Tuning an antibody against HPr

The target is the phosphocarrier protein HPr: MKSFDYVIKDPVGMHARPAAVLAKLVKESMTDVIITANGKSVDASQLMLVMGMGIKMGTKINVTIEGAKEEEAEEKLKEFFESRL

The starting antibody Fv, with each chain numbered sequentially: VH: EVQLQESGPSLVKPSQTLSLTCSVTGDHVTVSWVSWIRKFPGNKLEYMGYIIMEDEENYHPSLKSRISITRDTSKNQYYLQLNSVTTEDTATYYCASGKGTVWGAGTTVTVSS VL: DIVLTQSPATLSVTPGDSVSLSCRASQSVNDDLHWYQQKSHESPRLLIKYASQSFSGIPSRFSGSGSGTDFTLSINSVETEDFGMYFCQQSIDQPFTFGGGTKLEIK

This is the structural model for those sequences.
Amino acid sequence: MKSFDYVIKDPVGMHARPAAVLAKLVKESMTDVIITANGKSVDASQLMLVMGMGIKMGTKINVTIEGAKEEEAEEKLKEFFESRL
Amino acid sequence: EVQLQESGPSLVKPSQTLSLTCSVTGDHVTVSWVSWIRKFPGNKLEYMGYIIMEDEENYHPSLKSRISITRDTSKNQYYLQLNSVTTEDTATYYCASGKGTVWGAGTTVTVSS
Amino acid sequence: DIVLTQSPATLSVTPGDSVSLSCRASQSVNDDLHWYQQKSHESPRLLIKYASQSFSGIPSRFSGSGSGTDFTLSINSVETEDFGMYFCQQSIDQPFTFGGGTKLEIK
């Protein structure tokens, strides 16, 4: 299991475009990924669930990654958040 | 890697509660996402539900009124409770990591008087 | 509920044959379709995730294709250890559902 926290910097928050990119990255990682925010935890591969979490600028999220390639997935997911959100 | 094993009774009487334990072992033993799936006689599979983190559960709608999936992180164990069983709940029960990544060996439960 | 229909129900083959197993969904599941193998007296094994992505450690003779409603699992040059049940499963909508399975057996 790998896990990291991130504070959202994008002024629009987790809107449809970055949420769709996230879902694709999660599916391509071949790992199970959980996003926790605002007291809720959801399957990060599910675009509509992620968008329903109310993630805005300044929201602290947790990303939990489980699977054989979890280290590689963690690197790619950190890069995604840092570059897009 | 991650290994899962189901345990519990092999025989349960109608109207009783079926209780199963999924024990998780392996090098990185913490698993935050566990699913329960059952296989009926005749090879029909049913996705019963899952739990993520402490208490974010998702259940099959037909089971929602009588199913409970819980966990004990200190024991690395996950629990399935199915209330008010009937002979139609006779099946092999599996736990799996994530949405179905690695499966346990399965445990066969017969519901009979 | 999304219904997954697998065909054929039984496929009898000789080792060395190449085969295709079909899974059709009652509505689009995009790429959220997965393939499992279950041999006699074993637990299910994940083969293919998200229509076409081979899971770790799966022999290259297994491949998946399709999107939307029509999906195929292909096995190139079937080996004796490949005989057993094959199930598709969708994860786009709850309840998650399985197909009825295809039995791959020796001719």
């Amino acid at each position: 299991m790998k896990s990291f926290d991130y504070v959202i910097k994008d002024p629009v928050g987790m809107h449809a475009r970055p949420a769709a990119v996230l879902a694709k990255l999660v599916k391509e990682s071949m790992t199970d990924v959980i996003i926790t925010a605002n007291g809720k935890s959801v399957d990060a591969s599910q675009l509509m669930l992620v968008m329903g979490m109310g993630i805005k600028m300044g929201t602290k999220i947790n990303v939990t990654i489980e699977g054989a390639k979890e280290e590689e997935a963690e690197e790619k997911l950190k890069e995604f958040f840092e570059s897009r959100l | 890697e991650v290994q899962l094993q189901e345990s519990g009774p092999s025989l349960v009487k109608p109207s009783q509660t079926l209780s199963l334990t999924c024990s998780v072992t392996g090098d990185h033993v913490t698993v935050s996402w566990v699913s329960w799936i059952r296989k009926f006689p005749g090879n029909k599979l049913e996705y019963m539900g899952y739990i993520i983190m402490e208490d974010e559960e998702n259940y099959h709608p037909s089971l929602k009124s009588r199913i409970s999936i819980t966990r004990d992180t200190s024991k690395n164990q996950y629990y399935l409770q199915l209330n008010s069983v009937t002979t139609e709940d006779t099946a092999t029960y599996y736990c799996a990591s994530g949405k179905g990544t690695v499966w346990g060996a399965g445990t066969t439960v017969t519901v009979s008087s | 509920d999304i219904v997954l229909t697998q065909s054929p129900a039984t496929l009898s083959v000789t080792p060395g044959d190449s085969v295709s197993l079909s899974c059709r969904a009652s509505q689009s599941v995009n790429d959220d379709l997965h393939w499992y193998q279950q041999k006699s007296h074993e637990s299910p094994r994940l083969l293919i995730k998200y229509a076409s992505q081979s899971f770790s450690g799966i022999p290259s003779r297994f491949s998946g294709s399709g999107s939307g409603t029509d999906f195929t699992l292909s096995i190139n040059s079937v080996e004796t250890e490949d005989f057993g049940m094959y199930f598709c499963q969708q994860s786009i909508d709850q309840p998650f559902t399985f197909g009825g399975g295809t039995k791959l057996e020796i001719k």

No experimental data support the structures or binding outcomes here; all are computed predictions.

The first candidate, heavy I52L, is predicted to bind about as well as the starting design. Leucine lies against the same target residues as isoleucine, Ile34, Ser41 and Val42, and a few contacts shift elsewhere. The patch seems to accept either shape of greasy side chain, and the starting design remains the current lead.

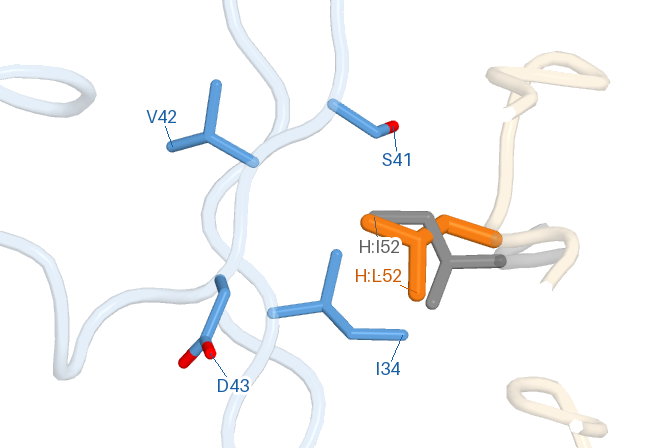
Heavy I52L beside target Ile34, Ser41 and Val42, with the old side chain in gray, the new one in orange and target residues in blue. These views use one predicted model apiece and draw its polar contacts as dashes; the text follows the consensus of the predictions, so the two can differ.

Heavy K99I is predicted to bind far more weakly. Lys99, in the third heavy loop, forms a salt bridge with target Asp43 and a hydrogen bond with target Ser45. Isoleucine can supply neither, which probably explains why no reliable bound structure emerges.

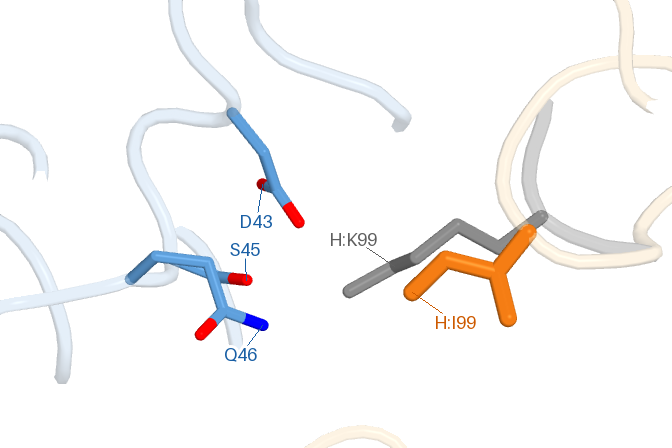
Heavy K99I with target Asp43, Ser45 and Gln46.

In the same loop, heavy T101E underperforms in silico. Threonine hydrogen-bonds to target Asp32, whereas glutamate puts a negative charge beside that acid. Repulsion is the likely cost.

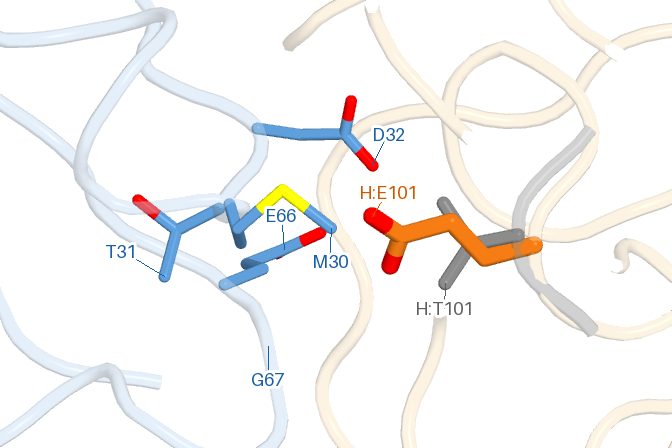
Heavy T101E near target Asp32, Glu66 and Gly67.

Heavy G98A is predicted to bind worse. Both residues only graze target Asp32, but with alanine present, heavy Trp33 and Thr101 lose their contacts with that aspartate. The added methyl group may nudge the loop out of position.

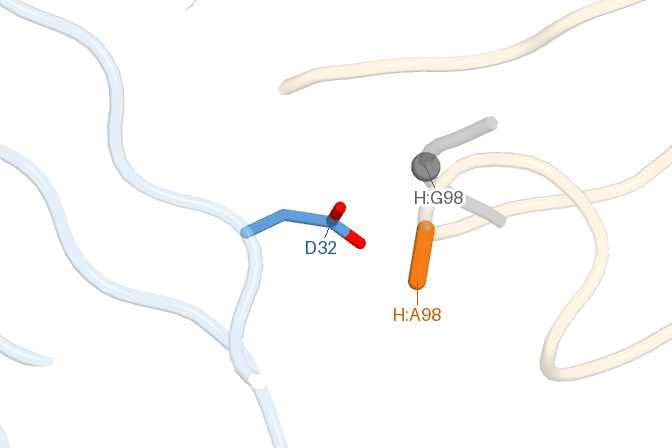
Heavy G98A next to target Asp32.

The pair heavy W33Y + K99Y is predicted to destabilize the complex severely. Trp33 had rested against target Asp32, Ile34 and Asp43, and Lys99 had paired with Asp43. The candidate has no trustworthy docked arrangement. Losing the lysine could be enough, so this says little about tyrosine at position 33.

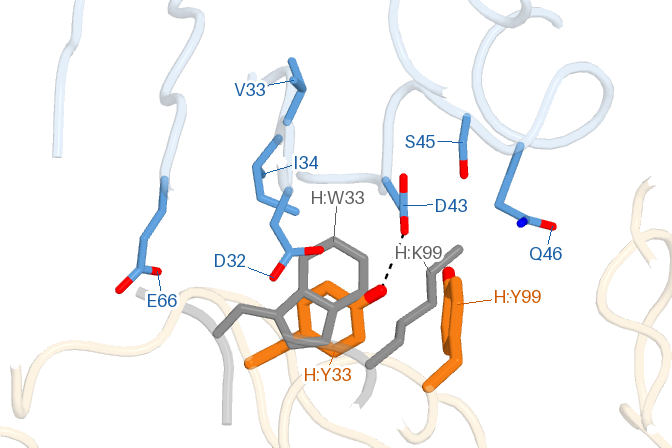
Heavy W33Y + K99Y with target Asp32, Ile34, Asp43 and Ser45.

Light K49Y is predicted to bind more weakly. This framework lysine leans on target Met30 and forms a salt bridge with target Asp32. Tyrosine just brushes Met30, and heavy Trp33 and Thr101 also let go of Asp32. The acid appears to need its positive partner.

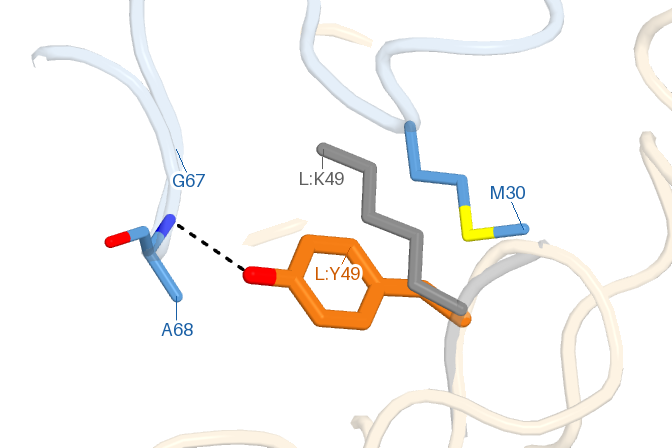
Light K49Y near target Met30, Gly67 and Ala68, with the old binder laid onto the new pose.

Heavy M53H outperforms the starting design in silico. Methionine, in the second heavy loop, touches target Ile34 and Ser41; histidine keeps Ile34 and trades Ser41 for Thr64. A compact, polar ring may suit this partly polar strand surface, though the contacts alone do not settle why. This candidate becomes the current lead.

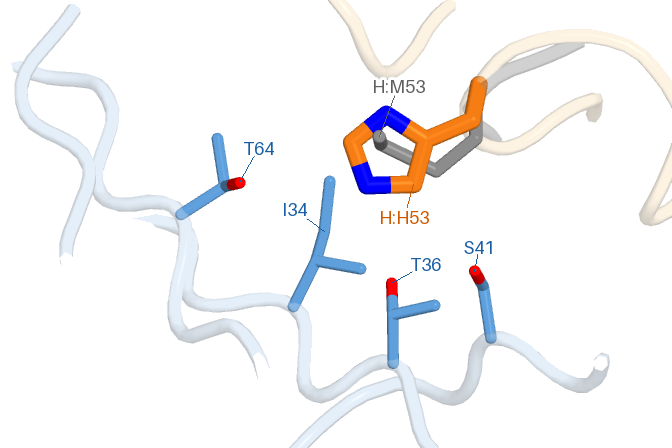
Heavy M53H among target Ile34, Thr36, Ser41 and Thr64.

Next comes heavy H28S + heavy T101R + light S91T, which is predicted to bind more tightly. His28 hardly reached the target, while serine hydrogen-bonds to the backbone of target Met1 and to Glu70. Arg101 turns threonine's hydrogen bond with target Asp32 into a salt bridge and extends to Glu66 and Gly67. At light position 91, a backbone hydrogen bond to target Gln46 is lost. Arginine is a natural match for these acids, but the gain belongs to the trio, and all three mutations enter the current lead.

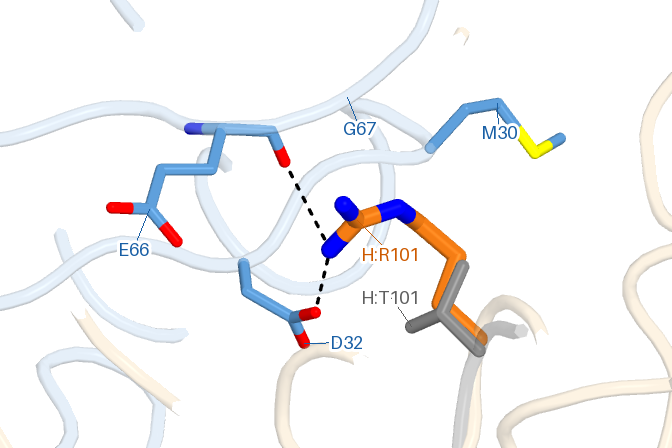
Heavy T101R with target Asp32, Glu66 and Gly67.

With heavy K99S + R101S, the antibody is predicted to bind much worse. Ser99 finds hydrogen bonds to target Asp32 but gives up Asp43 and Ser45, and Ser101 makes no lasting contact. Short, neutral side chains seem a poor substitute for the loop's salt bridges.

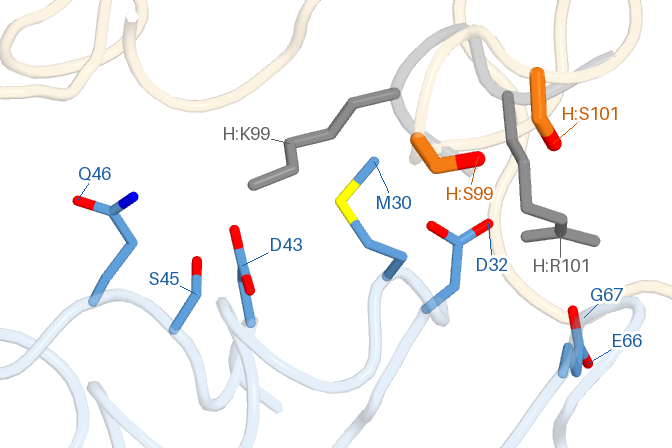
Heavy K99S + R101S with target Asp32, Asp43, Ser45 and Glu66.

Heavy E54N is predicted to stabilize the complex. Glutamate had no consistent partner, whereas asparagine hydrogen-bonds to target Ser41. Heavy Glu56 now bonds to that serine too, and heavy Arg101 adds a salt bridge to target Glu66, although heavy Trp33 slips off target Asp32 and Asp43. A short, neutral amide plausibly fits the serine's hydroxyl better, and Asn54 joins the current lead.

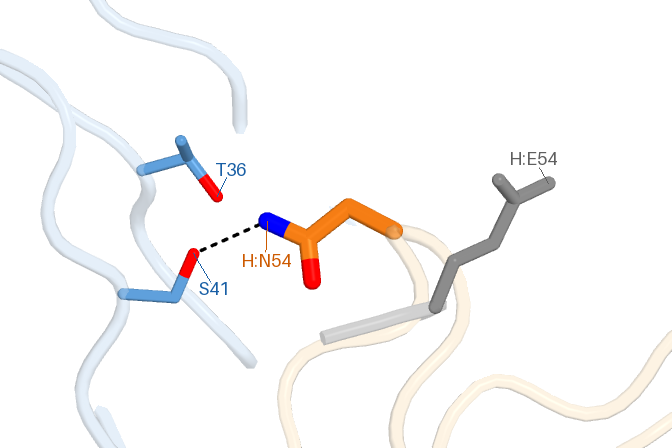
Heavy E54N beside target Thr36 and Ser41.

Heavy H53Y + light Y50Q underperforms by a wide margin in silico. His53 had sat against target Thr64, and light Tyr50 against target Lys27 and Ser45. No dependable complex is modelled, so the damage could come from the larger ring at one site, the missing ring at the other, or both.

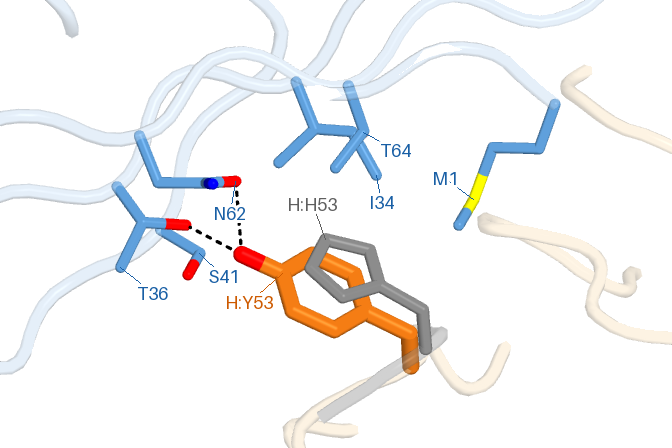
Heavy H53Y with target Ile34, Thr36, Ser41 and Thr64.

Heavy R101N is predicted to bind more weakly. Arginine by now bridges target Asp32 and Glu66, while asparagine manages only a hydrogen bond to Asp32. This lone change supports the idea that arginine's charge and reach contribute in their own right.

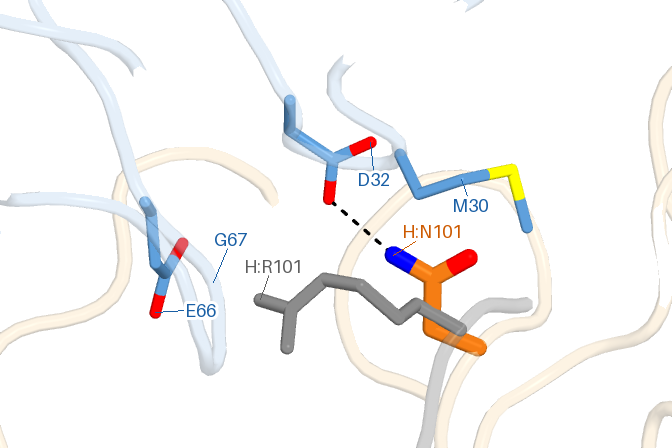
Heavy R101N near target Asp32 and Glu66.

In the first heavy loop, heavy S32Y is predicted to bind far worse. Serine touches target Met1 and hydrogen-bonds to target Glu66 through both backbone and side chain. Tyrosine keeps Met1 and the backbone bond, but merely lies against Glu66 with its side chain. The lost bond or the extra bulk could be responsible.

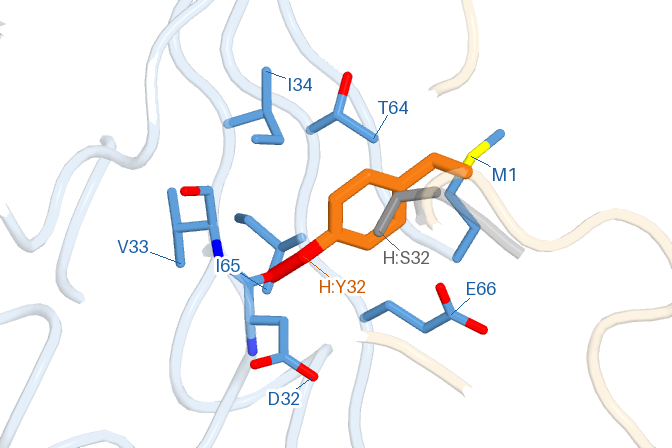
Heavy S32Y among target Met1, Ile34, Thr64 and Glu66.

Heavy R101K is predicted to destabilize the complex sharply. Despite the conserved charge, no convincing bound structure remains. Arginine's broad guanidinium group may span target Asp32 and Glu66 in a way that lysine's single amine cannot, though that leaves unexplained why lysine fares worse than asparagine.

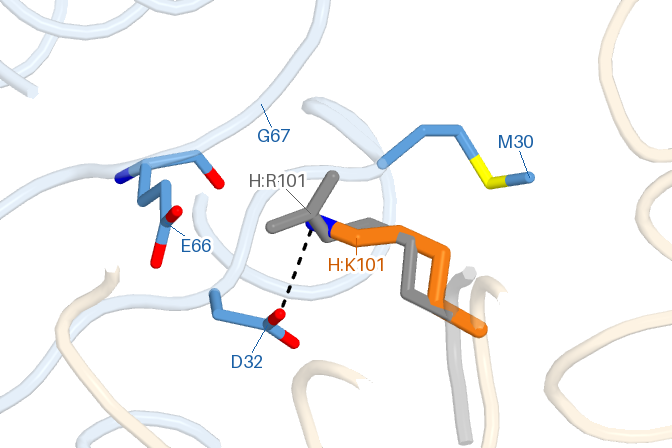
Heavy R101K near target Asp32 and Glu66.

For heavy S32K, the prediction is much weaker binding. Lysine keeps target Met1 and the backbone bond to Glu66, but loses serine's side-chain bond and forms no salt bridge in return. Heavy Val31 and His53 also come away from target Glu66 and Thr64. Together with the tyrosine result, this suggests a site with little room.

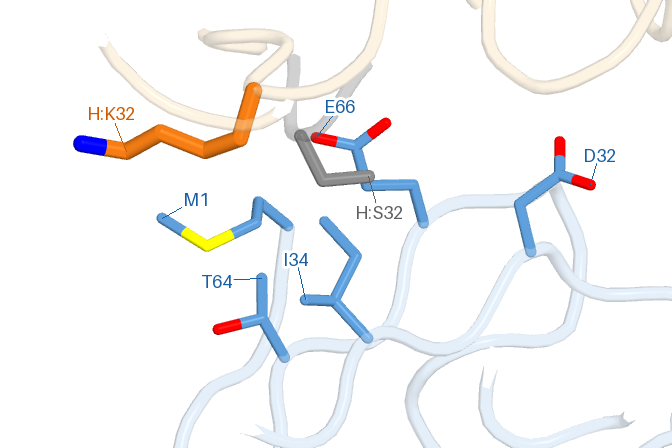
Heavy S32K with target Met1, Thr64 and Glu66.

Heavy N54I strongly underperforms in silico. Isoleucine still touches target Ser41 but cannot replace asparagine's hydrogen bond, and the bond from heavy Glu56 disappears as well. The serine appears to want polar partners.

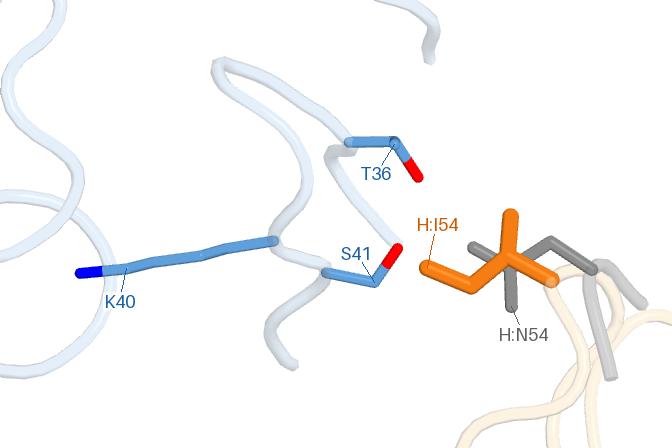
Heavy N54I beside target Thr36, Lys40 and Ser41.

The combination heavy N54Y + light S54D is predicted to bind far more weakly. Tyrosine loses the bond to target Ser41 and finds no stable alternative, while light position 54 only skims target Met30 before and after. The heavy mutation is the likelier cause, given the isoleucine result, but the two are not separated here.

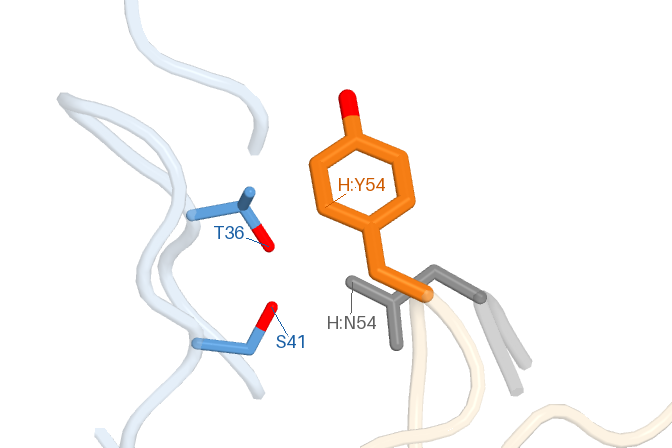
Heavy N54Y near target Thr36 and Ser41.

Heavy S32A + light Q53M is predicted to bind better. Alanine gives up serine's side-chain bond to target Glu66 while keeping the backbone bond and the contact with Met1, so bulk looks like the better explanation for the tyrosine and lysine results. In the second light loop, glutamine touched only target Met30, whereas methionine also covers Lys27 and Glu28, plausibly along their carbon stems. Neither mutation can take the credit alone, and both are kept.

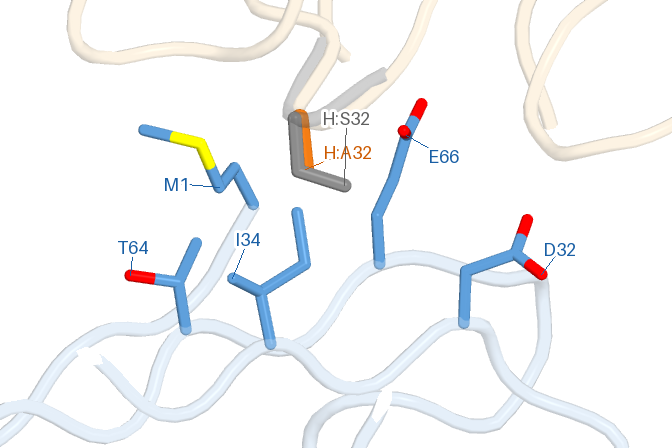
Heavy S32A with target Met1, Ile34 and Glu66.

That candidate is the best overall and is predicted to bind far more tightly than the starting design. It carries heavy H28S + S32A + M53H + E54N + T101R and light Q53M + S91T.

Its sequence is: VH: EVQLQESGPSLVKPSQTLSLTCSVTGDSVTVAWVSWIRKFPGNKLEYMGYIIHNDEENYHPSLKSRISITRDTSKNQYYLQLNSVTTEDTATYYCASGKGRVWGAGTTVTVSS VL: DIVLTQSPATLSVTPGDSVSLSCRASQSVNDDLHWYQQKSHESPRLLIKYASMSFSGIPSRFSGSGSGTDFTLSINSVETEDFGMYFCQQTIDQPFTFGGGTKLEIK

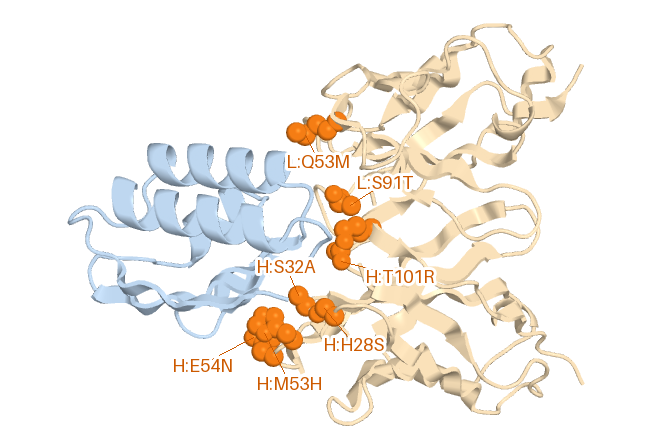
The whole final complex, with the target in pale blue, the binder in pale orange and side chains that differ from the start as orange spheres.

Against HPr, the predictions favor well-placed positive charges facing the target's acids: heavy Lys99 for Asp43, light Lys49 for Asp32, and arginine specifically at heavy 101 for Asp32 and Glu66. Around target Ser41 and Thr64 they favor modest polar side chains, namely heavy Asn54 and His53. Heavy position 32 does best when small, with its backbone bonded to target Glu66.

Nonpolar contacts complete the modelled interface. Heavy Trp33 and isoleucine or leucine at heavy 52 cover target Ile34, while light Tyr50, Met53 and Phe55 share the stretch from target Lys27 to Met30, with light Asp31 and Asp32 pairing with Lys27. The predictions argue against stripping the positive charges, placing an acid at heavy 101, replacing heavy Gly98 with even alanine, putting bulk at heavy 32, or using a greasy side chain at heavy 54.